# Mutating a nanobody against ClpS

The target is the ATP-dependent Clp protease adapter protein ClpS from Actinomycetes.

Target sequence: MACMTAPSPSPTEHVSPDTDEVTDPDTPWQAVVWNDPVNLMSYVTYVLQKIFNYPEPKATALMLDVHHKGKAAVSSGDKDTVEGHVAQLHTAGLWATMQRC

Starting nanobody, numbered sequentially along the chain: EVQLVESGGGLVQPGGSLRLSCAASGFTLENSFMSWVRQAPGKGLEWIGRILVFDFTLYNPSLKSLVTISRDNSKNTLYLQMNSLRAEDTATYYCAKDINRASRDGDYLDLIEYWGQGTTVTVSS

Structure prediction before any mutation:
Amino acid sequence: MACMTAPSPSPTEHVSPDTDEVTDPDTPWQAVVWNDPVNLMSYVTYVLQKIFNYPEPKATALMLDVHHKGKAAVSSGDKDTVEGHVAQLHTAGLWATMQRC
Amino acid sequence: EVQLVESGGGLVQPGGSLRLSCAASGFTLENSFMSWVRQAPGKGLEWIGRILVFDFTLYNPSLKSLVTISRDNSKNTLYLQMNSLRAEDTATYYCAKDINRASRDGDYLDLIEYWGQGTTVTVSS
């Protein structure tokens, strides 16, 4: 999964070209879940399955990235879609942000 | 205004079962973390368990085999099912609304924002 710096009208930011994995490269966004040491690993897996309808192996792999790497990009899409994902993750009590992919 | 109203308490014989209800208003139960807490006469507060978003449940290990927390989101109502009741289960039972913070440790009572009025359960022959 490749991610580019989000574009901005400011001259301090610039969008890099896609590498090859994104089907909509213009303004892709990601939802990122961050490790919160008080969260249960089983709850994180469960939430990813429920919000994203992921099969357990995929949700587990993302949860293990959160636990071992400190964060994981759990979804991507247009800005409105990813804003919705972050809102659902916050409602579930997870630490989540969004970023330009 | 957040309101929590428990019901279903009363007298029950040892070995019996009882289901407590908690009618919630002023917020959407489905998106909330909720707890049940009890206080036996002359004792401190004892956290029973909580239900998180998507009905993920956590229980006090000492009570896990005796209780089940569930909810009916269409009625905005939380439930506590209690089975195989004993005299030591005599207490006032409180429904509580928690902050939406998932925690694996410790002070679940510190997460509570709003308390219900309580309903009294007496287990006696």
């Amino acid at each position: 999964m490749a991610c580019m710096t989000a574009p901005s009208p400011s001259p301090t930011e610039h969008v890099s070209p896609d590498t090859d994995e994104v089907t909509d490269p213009d303004t892709p966004w990601q939802a990122v879940v961050w490790n919160d040491p008080v969260n249960l690993m089983s709850y994180v897996t469960y939430v990813l399955q429920k919000i994203f309808n992921y099969p357990e192996p995929k949700a587990t792999a993302l949860m293990l990235d959160v636990h071992h790497k400190g964060k994981a990009a759990v979804s991507s899409g247009d800005k409105d879609t990813v804003e919705g994902h972050v809102a659902q993750l916050h409602t579930a009590g997870l630490w989540a942000t969004m970023q330009r992919c | 205004e957040v309101q929590l109203v428990e019901s279903g308490g009363g007298l029950v014989q040892p070995g019996g079962s009882l289901r407590l209800s908690c009618a919630a208003s002023g917020f959407t139960l489905e998106n909330s973390f909720m707890s049940w807490v009890r206080q036996a006469p002359g004792k401190g507060l004892e956290w029973i368990g909580r239900i998180l978003v998507f009905d993920f449940t956590l229980y006090n290990p000492s009570l896990k085999s005796l209780v089940t927390i569930s909810r009916d989101n269409s009625k905005n109502t939380l439930y506590l099912q209690m089975n195989s009741l004993r005299a030591e289960d005599t207490a006032t039972y409180y429904c509580a609304k928690d902050i939406n913070r998932a925690s694996r440790d410790g002070d679940y009572l510190d997460l509570i924002e709003y308390w219900g009025q309580g309903t009294t359960v007496t287990v006696s022959s």

Every structure and every verdict on binding here comes from prediction rather than measurement.

## Round 1: Leu52Ile, Phe56Trp and Leu58Val

Do Leu52Ile, Phe56Trp and Leu58Val, all in the binder's CDR2 loop, enhance affinity over the starting design? No, predicted affinity is greatly diminished. The original residues lie against target Leu40, Ser42, Tyr43 and Tyr46, but the variant cannot be placed reliably, and no single mutation can be blamed. The starting design remains the parent sequence, on which the next round builds.

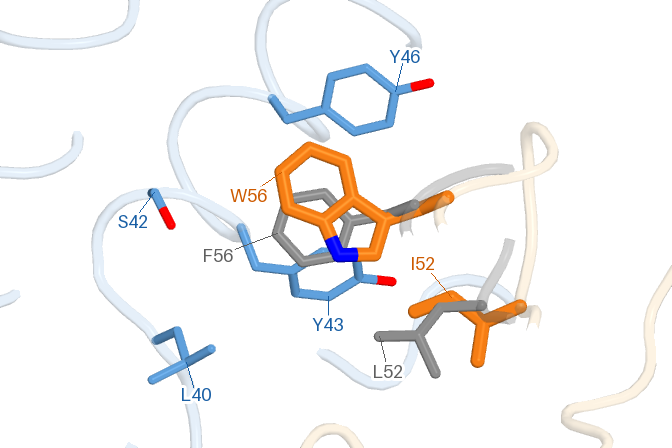
Phe56Trp and Leu52Ile, with old side chains in gray, new ones in orange, and target Leu40, Ser42, Tyr43 and Tyr46 in blue. These views use one predicted model apiece and draw its polar contacts as dashes; only those that persist from model to model count as bonds in the text.

## Round 2: Phe56Tyr

What happens to binding when the nanobody carries Phe56Tyr? It is predicted to stay about level, so the parent sequence stands. Tyrosine preserves the ring's contacts with target Ser42, Tyr43 and Tyr46 and adds a hydrogen bond to Ser42. That bond may only repay the cost of taking a hydroxyl out of water.

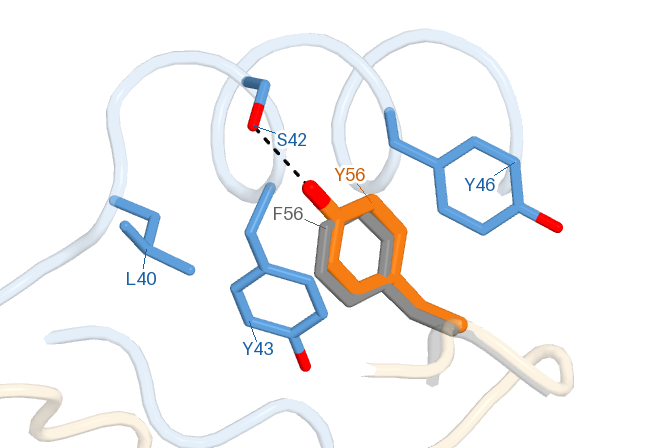
Phe56Tyr beside target Leu40, Ser42, Tyr43 and Tyr46.

## Round 3: Phe33Glu, Leu52Val and Arg104Ser

Does the binder gain or lose affinity with Phe33Glu, Leu52Val and Arg104Ser? It loses heavily in the prediction, and the set is dropped. Beforehand, Phe33 in CDR1 touches target Ala92, Leu52 meets target Tyr43, and Arg104 in CDR3 contacts target Val38 and Leu40. Afterward, no convincing complex forms, perhaps because nonpolar surface is removed and an acid introduced.

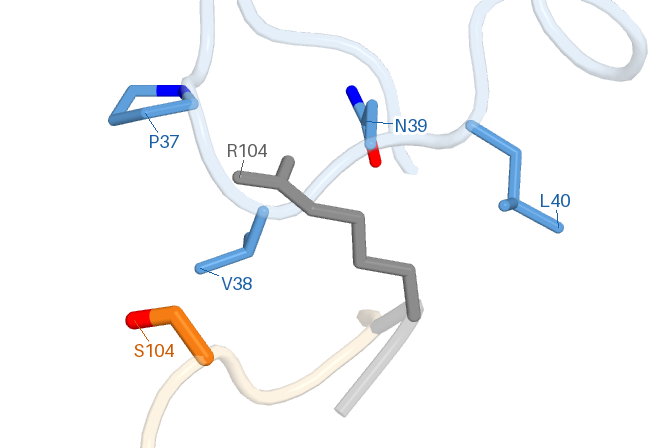
Arg104Ser, overlaid on the parent sequence's pose, near target Pro37, Val38, Asn39 and Leu40.

## Round 4: Phe54Asp, Phe56Met and Leu58Ile

What is your call on Phe54Asp, Phe56Met and Leu58Ile: keep, cut or indifferent? Cut; modelled binding is far worse. In the parent sequence, Phe54 covers target Tyr46, Lys50 and Ile51, Phe56 lies on the same helix, and Leu58 meets target Leu40. Losing both rings could explain why the variant has no dependable binding geometry.

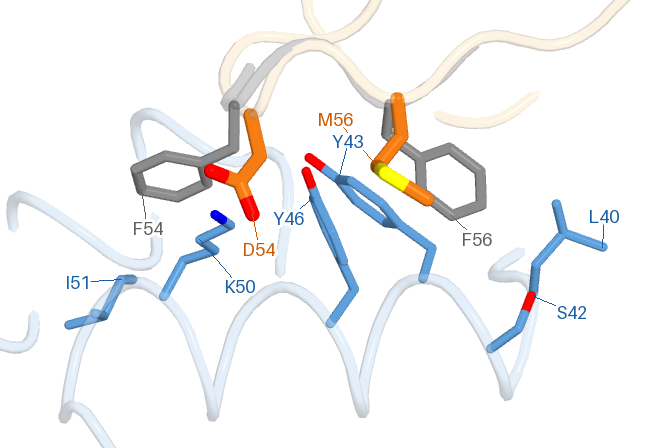
Phe54Asp and Phe56Met, overlaid on the parent sequence's pose, near target Tyr43, Tyr46, Lys50 and Ile51.

## Round 5: Phe56Pro

Does Phe56Pro enhance affinity over the parent sequence? No, computed affinity falls sharply, and proline is rejected. Where phenylalanine rests on target Ser42, Tyr43 and Tyr46, the variant offers no trustworthy contacts. Proline probably cannot span that surface, and it may also distort CDR2.

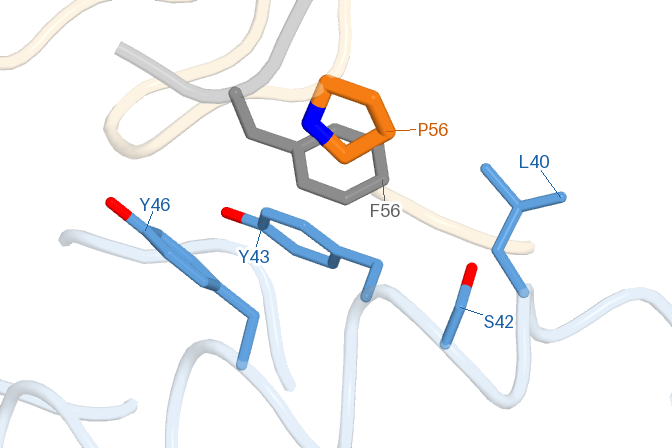
Phe56Pro with target Leu40, Ser42, Tyr43 and Tyr46.

## Round 6: Phe33Tyr, Asn100Asp and Arg104Thr

What happens to binding with Phe33Tyr, Asn100Asp and Arg104Thr? It is expected to deteriorate badly, so none is kept. The binder's Asn100, in CDR3, hydrogen-bonds to the backbone of target Thr91, and aspartate lacks its amide donor. That is only one possible cause, since the residues facing target Ala92 and Val38 also change and the variant's placement is uncertain.

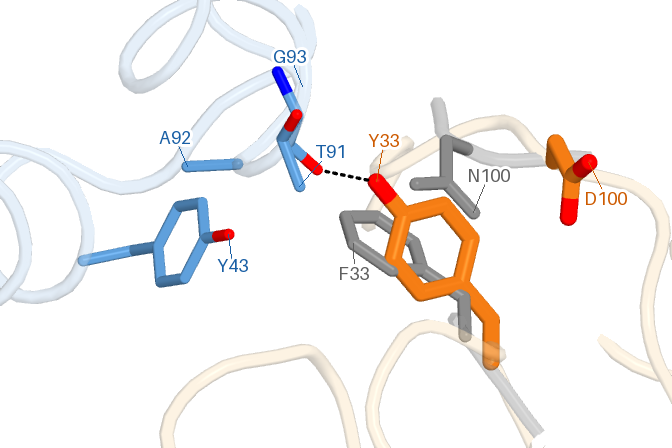
Phe33Tyr and Asn100Asp near target Tyr43, Thr91, Ala92 and Gly93.

## Round 7: Arg101Met

Does the Arg101Met variant gain or lose affinity? Neither; predicted affinity is about unchanged, and arginine stays. This CDR3 arginine only grazes target Val38, whereas methionine settles against it. Two nonpolar side chains suit each other, but the extra contact is apparently worth little.

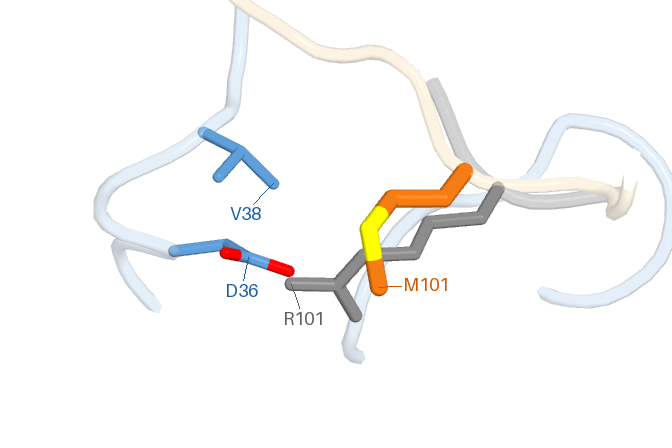
Arg101Met beside target Asp36 and Val38.

## Round 8: Val53Ile and Ala102Pro

Would you keep Val53Ile with Ala102Pro, cut them, or be indifferent? Keep; predicted binding improves, and both enter the parent sequence. In CDR2, Ile53 retains valine's contact with target Ala92 but gives up Thr91. In CDR3, Pro102 holds target Tyr43, as alanine does, and also reaches Gly93. Its ring may stiffen the loop in a useful shape, though either mutation could supply the gain.

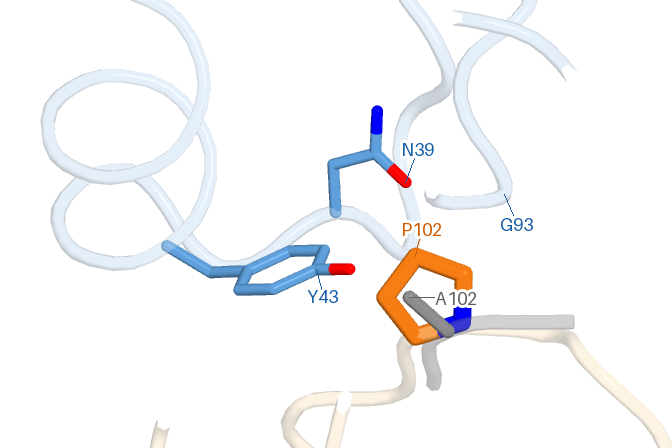
Ala102Pro among target Asn39, Tyr43 and Gly93.

## Round 9: Phe54Lys

Does Phe54Lys enhance affinity over the updated parent sequence? No, modelled affinity is much diminished, and Phe54 stays. Its ring now lies across target Tyr46, Val47, Lys50 and Ile51, while the lysine variant finds no credible fit. A positive charge probably sits poorly on this largely nonpolar patch, especially beside the target's own lysine.

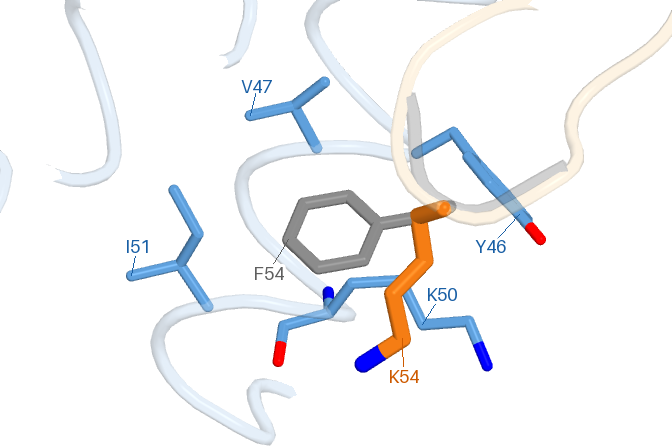
Phe54Lys, overlaid on the parent sequence's pose, with target Tyr46, Val47, Lys50 and Ile51.

## Round 10: Phe54Leu and Arg104Met

What happens to binding with Phe54Leu and Arg104Met? It is predicted to deteriorate severely, and both are discarded. Leu54 preserves the backbone hydrogen bond to target Tyr46, but its packing shrinks to Lys50 alone. Met104 still touches target Leu40 but loses the hydrogen bonds to Pro37 and Val38. Either loss could matter.

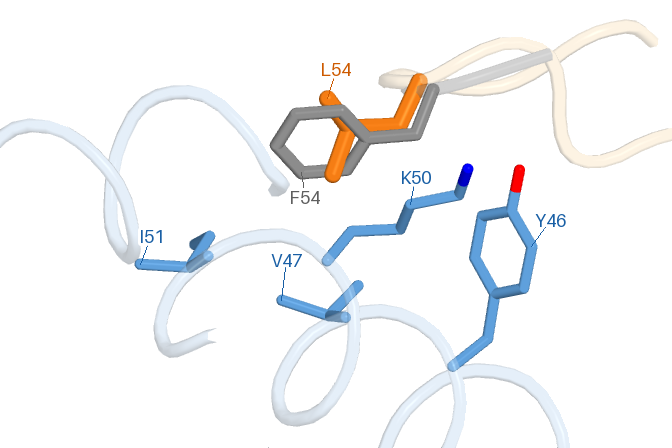
Phe54Leu facing target Tyr46, Val47, Lys50 and Ile51.

## Round 11: Phe33Trp, Phe56Met and Arg104Tyr

Is affinity gained or lost with Phe33Trp, Phe56Met and Arg104Tyr? Much of the computed affinity is lost, so the parent sequence stands. Tryptophan may crowd the spot where Phe33 meets target Tyr43 and Ala92, methionine removes a ring from target Tyr46, and tyrosine may disturb the bonds to target Pro37 and Val38. Without a reliable model of the complex, these remain guesses.

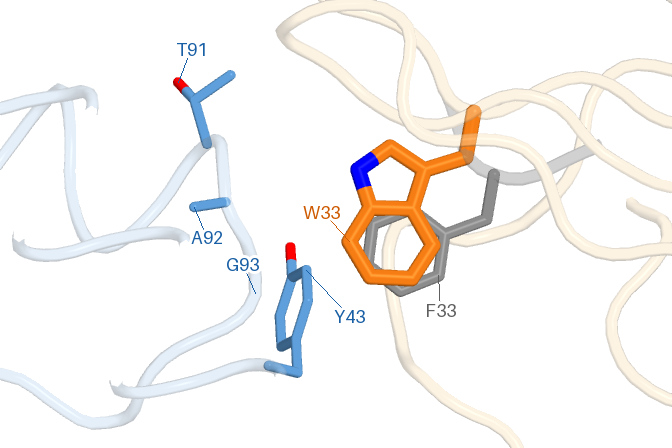
Phe33Trp near target Tyr43, Thr91, Ala92 and Gly93.

## Round 12: Leu52Met, Phe56Tyr and Ser103His

What is your call on Leu52Met, Phe56Tyr and Ser103His: keep, cut or indifferent? Keep; modelled binding improves, and all three carry forward. Met52 takes over leucine's contact with target Tyr43. Tyr56 adds a hydrogen bond to target Ser42 and a contact with Leu40. His103 rests on target Val38, which serine only brushes, and the binder's Pro102 gains a backbone hydrogen bond with target Leu40.

Because Phe56Tyr alone is neutral in round 2, the benefit probably involves the other mutations or the combination.

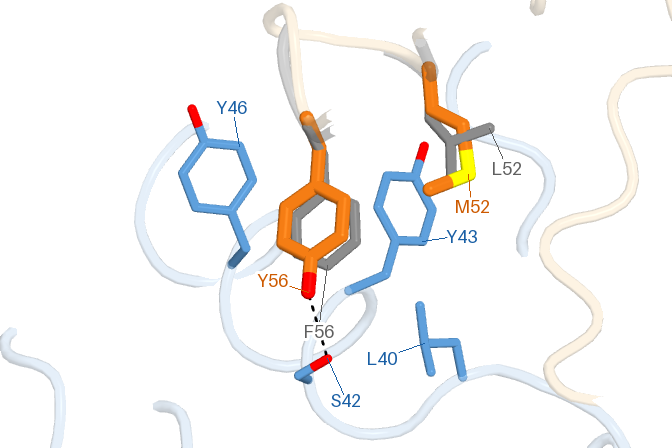
Phe56Tyr and Leu52Met beside target Leu40, Ser42, Tyr43 and Tyr46.

## Round 13: Arg104Gly

Does Arg104Gly enhance affinity over the parent sequence? Yes, predicted affinity is enhanced, and glycine is adopted. It gives up arginine's hydrogen bond to target Pro37 and its packing against Val38, Asn39 and Leu40, retaining only the main-chain bond with Val38. Lost contacts do not explain a gain, but glycine's flexibility may let the loop make that bond with less strain.

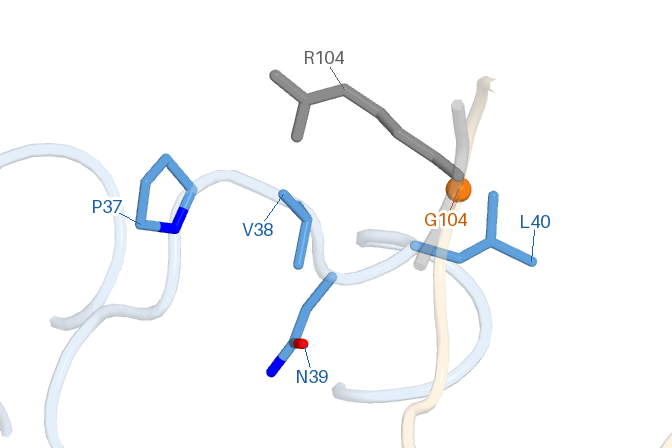
Arg104Gly alongside target Pro37, Val38, Asn39 and Leu40.

## Round 14: Leu111Asp

What happens to binding when CDR3 carries Leu111Asp? It is expected to improve, and Asp111 joins the parent sequence. Neither residue makes lasting contact with ClpS. Elsewhere, Ile53 regains target Thr91, Tyr56 leaves target Leu40, and Arg101 loses a salt bridge with target Asp36. These shifts offer no clear explanation, so the effect may be indirect, through loop shape or charge.

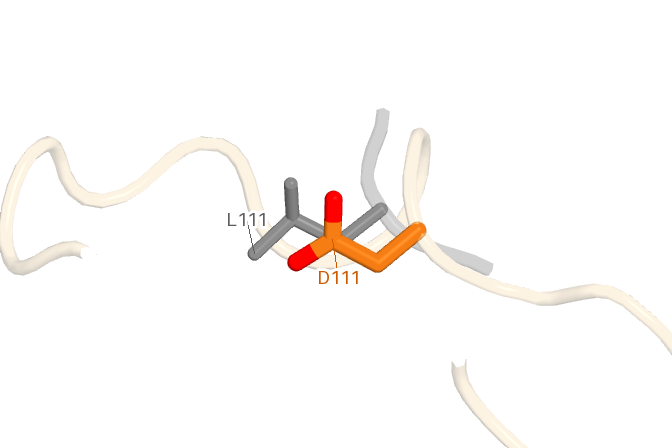
Leu111Asp, with no target residue close enough to draw.

## Round 15: Pro102Ala and His103Ser

Does the binder gain or lose affinity with Pro102Ala and His103Ser? It loses a great deal in the prediction, and the pair is rejected. Ala102 still meets target Tyr43 and Gly93, but it drops Asn39 and trades the backbone bond with Leu40 for one with Gly93. Ser103 hardly reaches target Val38. Proline and histidine together seem to seat CDR3 along this target loop.

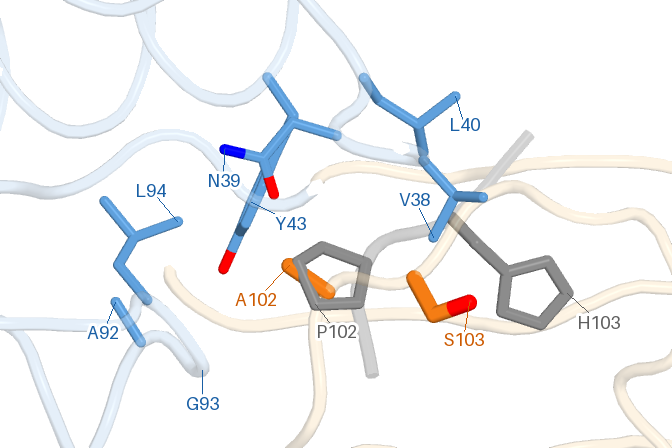
Pro102Ala and His103Ser near target Val38, Asn39, Leu40, Tyr43 and Gly93.

## Round 16: Pro102Leu

Keep, cut or indifferent: where does Pro102Leu belong? Cut; computed binding worsens. Leucine touches target Val38 and Tyr43 but loses Asn39, Gly93 and the backbone bond with Leu40. The binder's His103 and Gly104 also let go of target Val38, which suggests that proline positions its neighbors as well as making contacts itself.

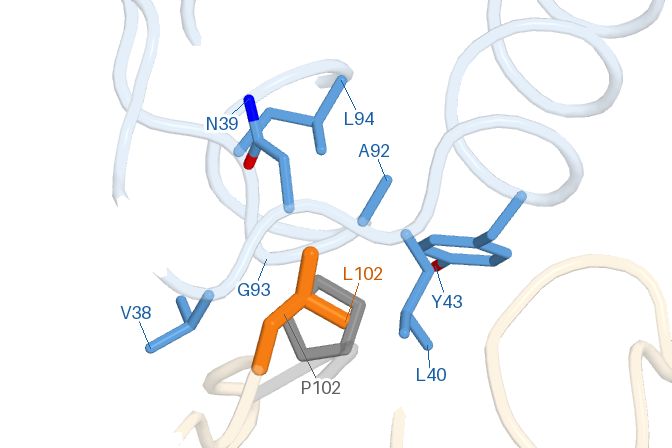
Pro102Leu among target Val38, Asn39, Leu40, Tyr43 and Gly93.

## Round 17: Asn31Leu and Tyr56His

Do Asn31Leu and Tyr56His enhance affinity over the parent sequence? No, predicted affinity drops steeply, and neither is kept. In CDR1, Leu31 touches target Thr91 just as asparagine does. His56 retains target Tyr43 and Tyr46 but loses Ser42 entirely. The binder's Leu58 also leaves target Leu40, while its Asp105 picks up target Val38. Position 56 is the likelier cause, though this round does not isolate it.

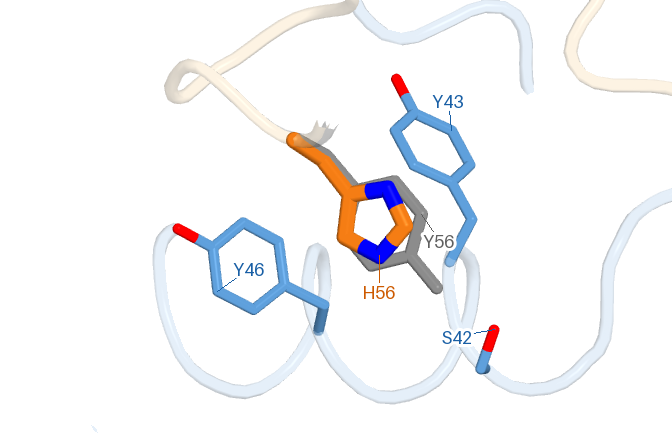
Tyr56His with target Ser42, Tyr43 and Tyr46.

## Round 18: Tyr56Leu

What happens to binding with Tyr56Leu? It is predicted to deteriorate greatly, so tyrosine stays. Leucine contacts target Tyr43 and Tyr46 but not Ser42, and the binder's Phe33 and Leu58 lose target Ala92 and Leu40, respectively. Since phenylalanine matches tyrosine in round 2, the missing ring probably matters more than the missing hydrogen bond.

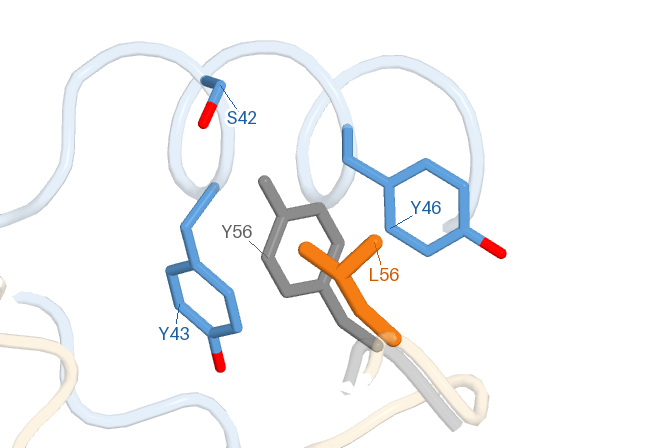
Tyr56Leu facing target Ser42, Tyr43 and Tyr46.

## Round 19: Phe54Tyr

Does the Phe54Tyr variant gain or lose affinity? Neither; modelled affinity is comparable, and Phe54 remains. Both rings cover target Tyr46, Lys50 and Ile51, with the same backbone hydrogen bond to Tyr46. The ring appears to do the work, while the hydroxyl is merely tolerated.

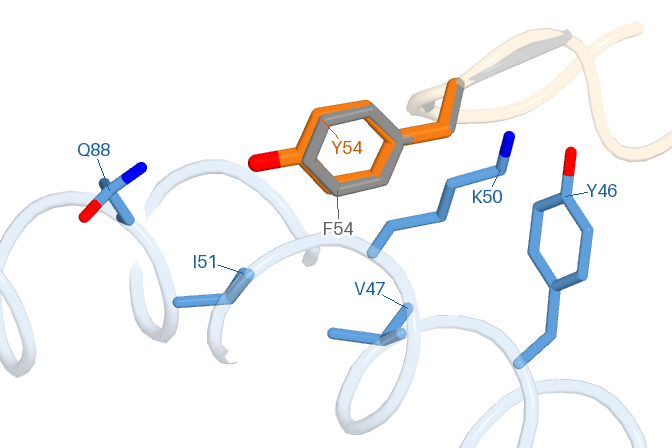
Phe54Tyr beside target Tyr46, Val47, Lys50, Ile51 and Gln88.

## What ClpS wants from a binder

The best design comes from round 14 and carries Leu52Met, Val53Ile, Phe56Tyr, Ala102Pro, Ser103His, Arg104Gly and Leu111Asp. It is predicted to bind far better than the starting nanobody, through a confidently modelled interface.

Final sequence: EVQLVESGGGLVQPGGSLRLSCAASGFTLENSFMSWVRQAPGKGLEWIGRIMIFDYTLYNPSLKSLVTISRDNSKNTLYLQMNSLRAEDTATYYCAKDINRPHGDGDYLDDIEYWGQGTTVTVSS

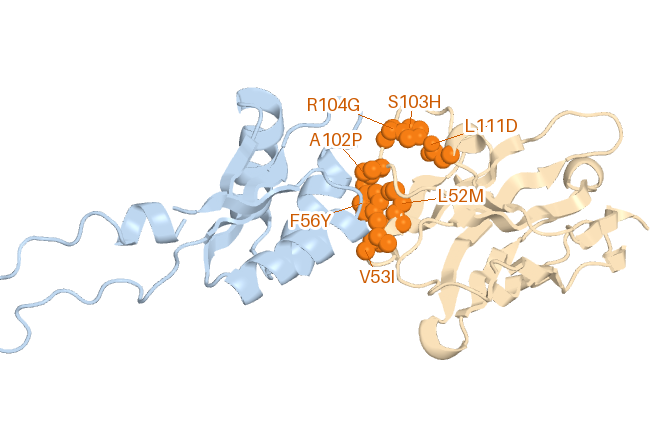
The whole final complex, with ClpS in pale blue, the nanobody in pale orange, and side chains that differ from the start as orange spheres.

The predictions favor phenylalanine or tyrosine at binder positions 54 and 56, lying along the target helix from Ser42 to Ile51. Nonpolar binder residues surround them: Phe33, Met52, Ile53 and Leu58 together cover target Leu40, Tyr43, Thr91 and Ala92. The binder's Asn31 and Asn100 also meet target Thr91, the latter through a hydrogen bond. None of these supporting positions is tested alone, so their preferences are less certain.

In CDR3, the predictions favor a backbone that pairs with target Val38 and Leu40, with proline at 102, histidine beside it and glycine at 104. They also prefer aspartate to leucine at 111, away from the interface.

They disfavor lysine at 54, leucine or proline at 56, and leucine at 102. Every variant that removes a six-membered aromatic ring from position 54 or 56 is predicted to bind far worse, so those rings are the first thing to preserve.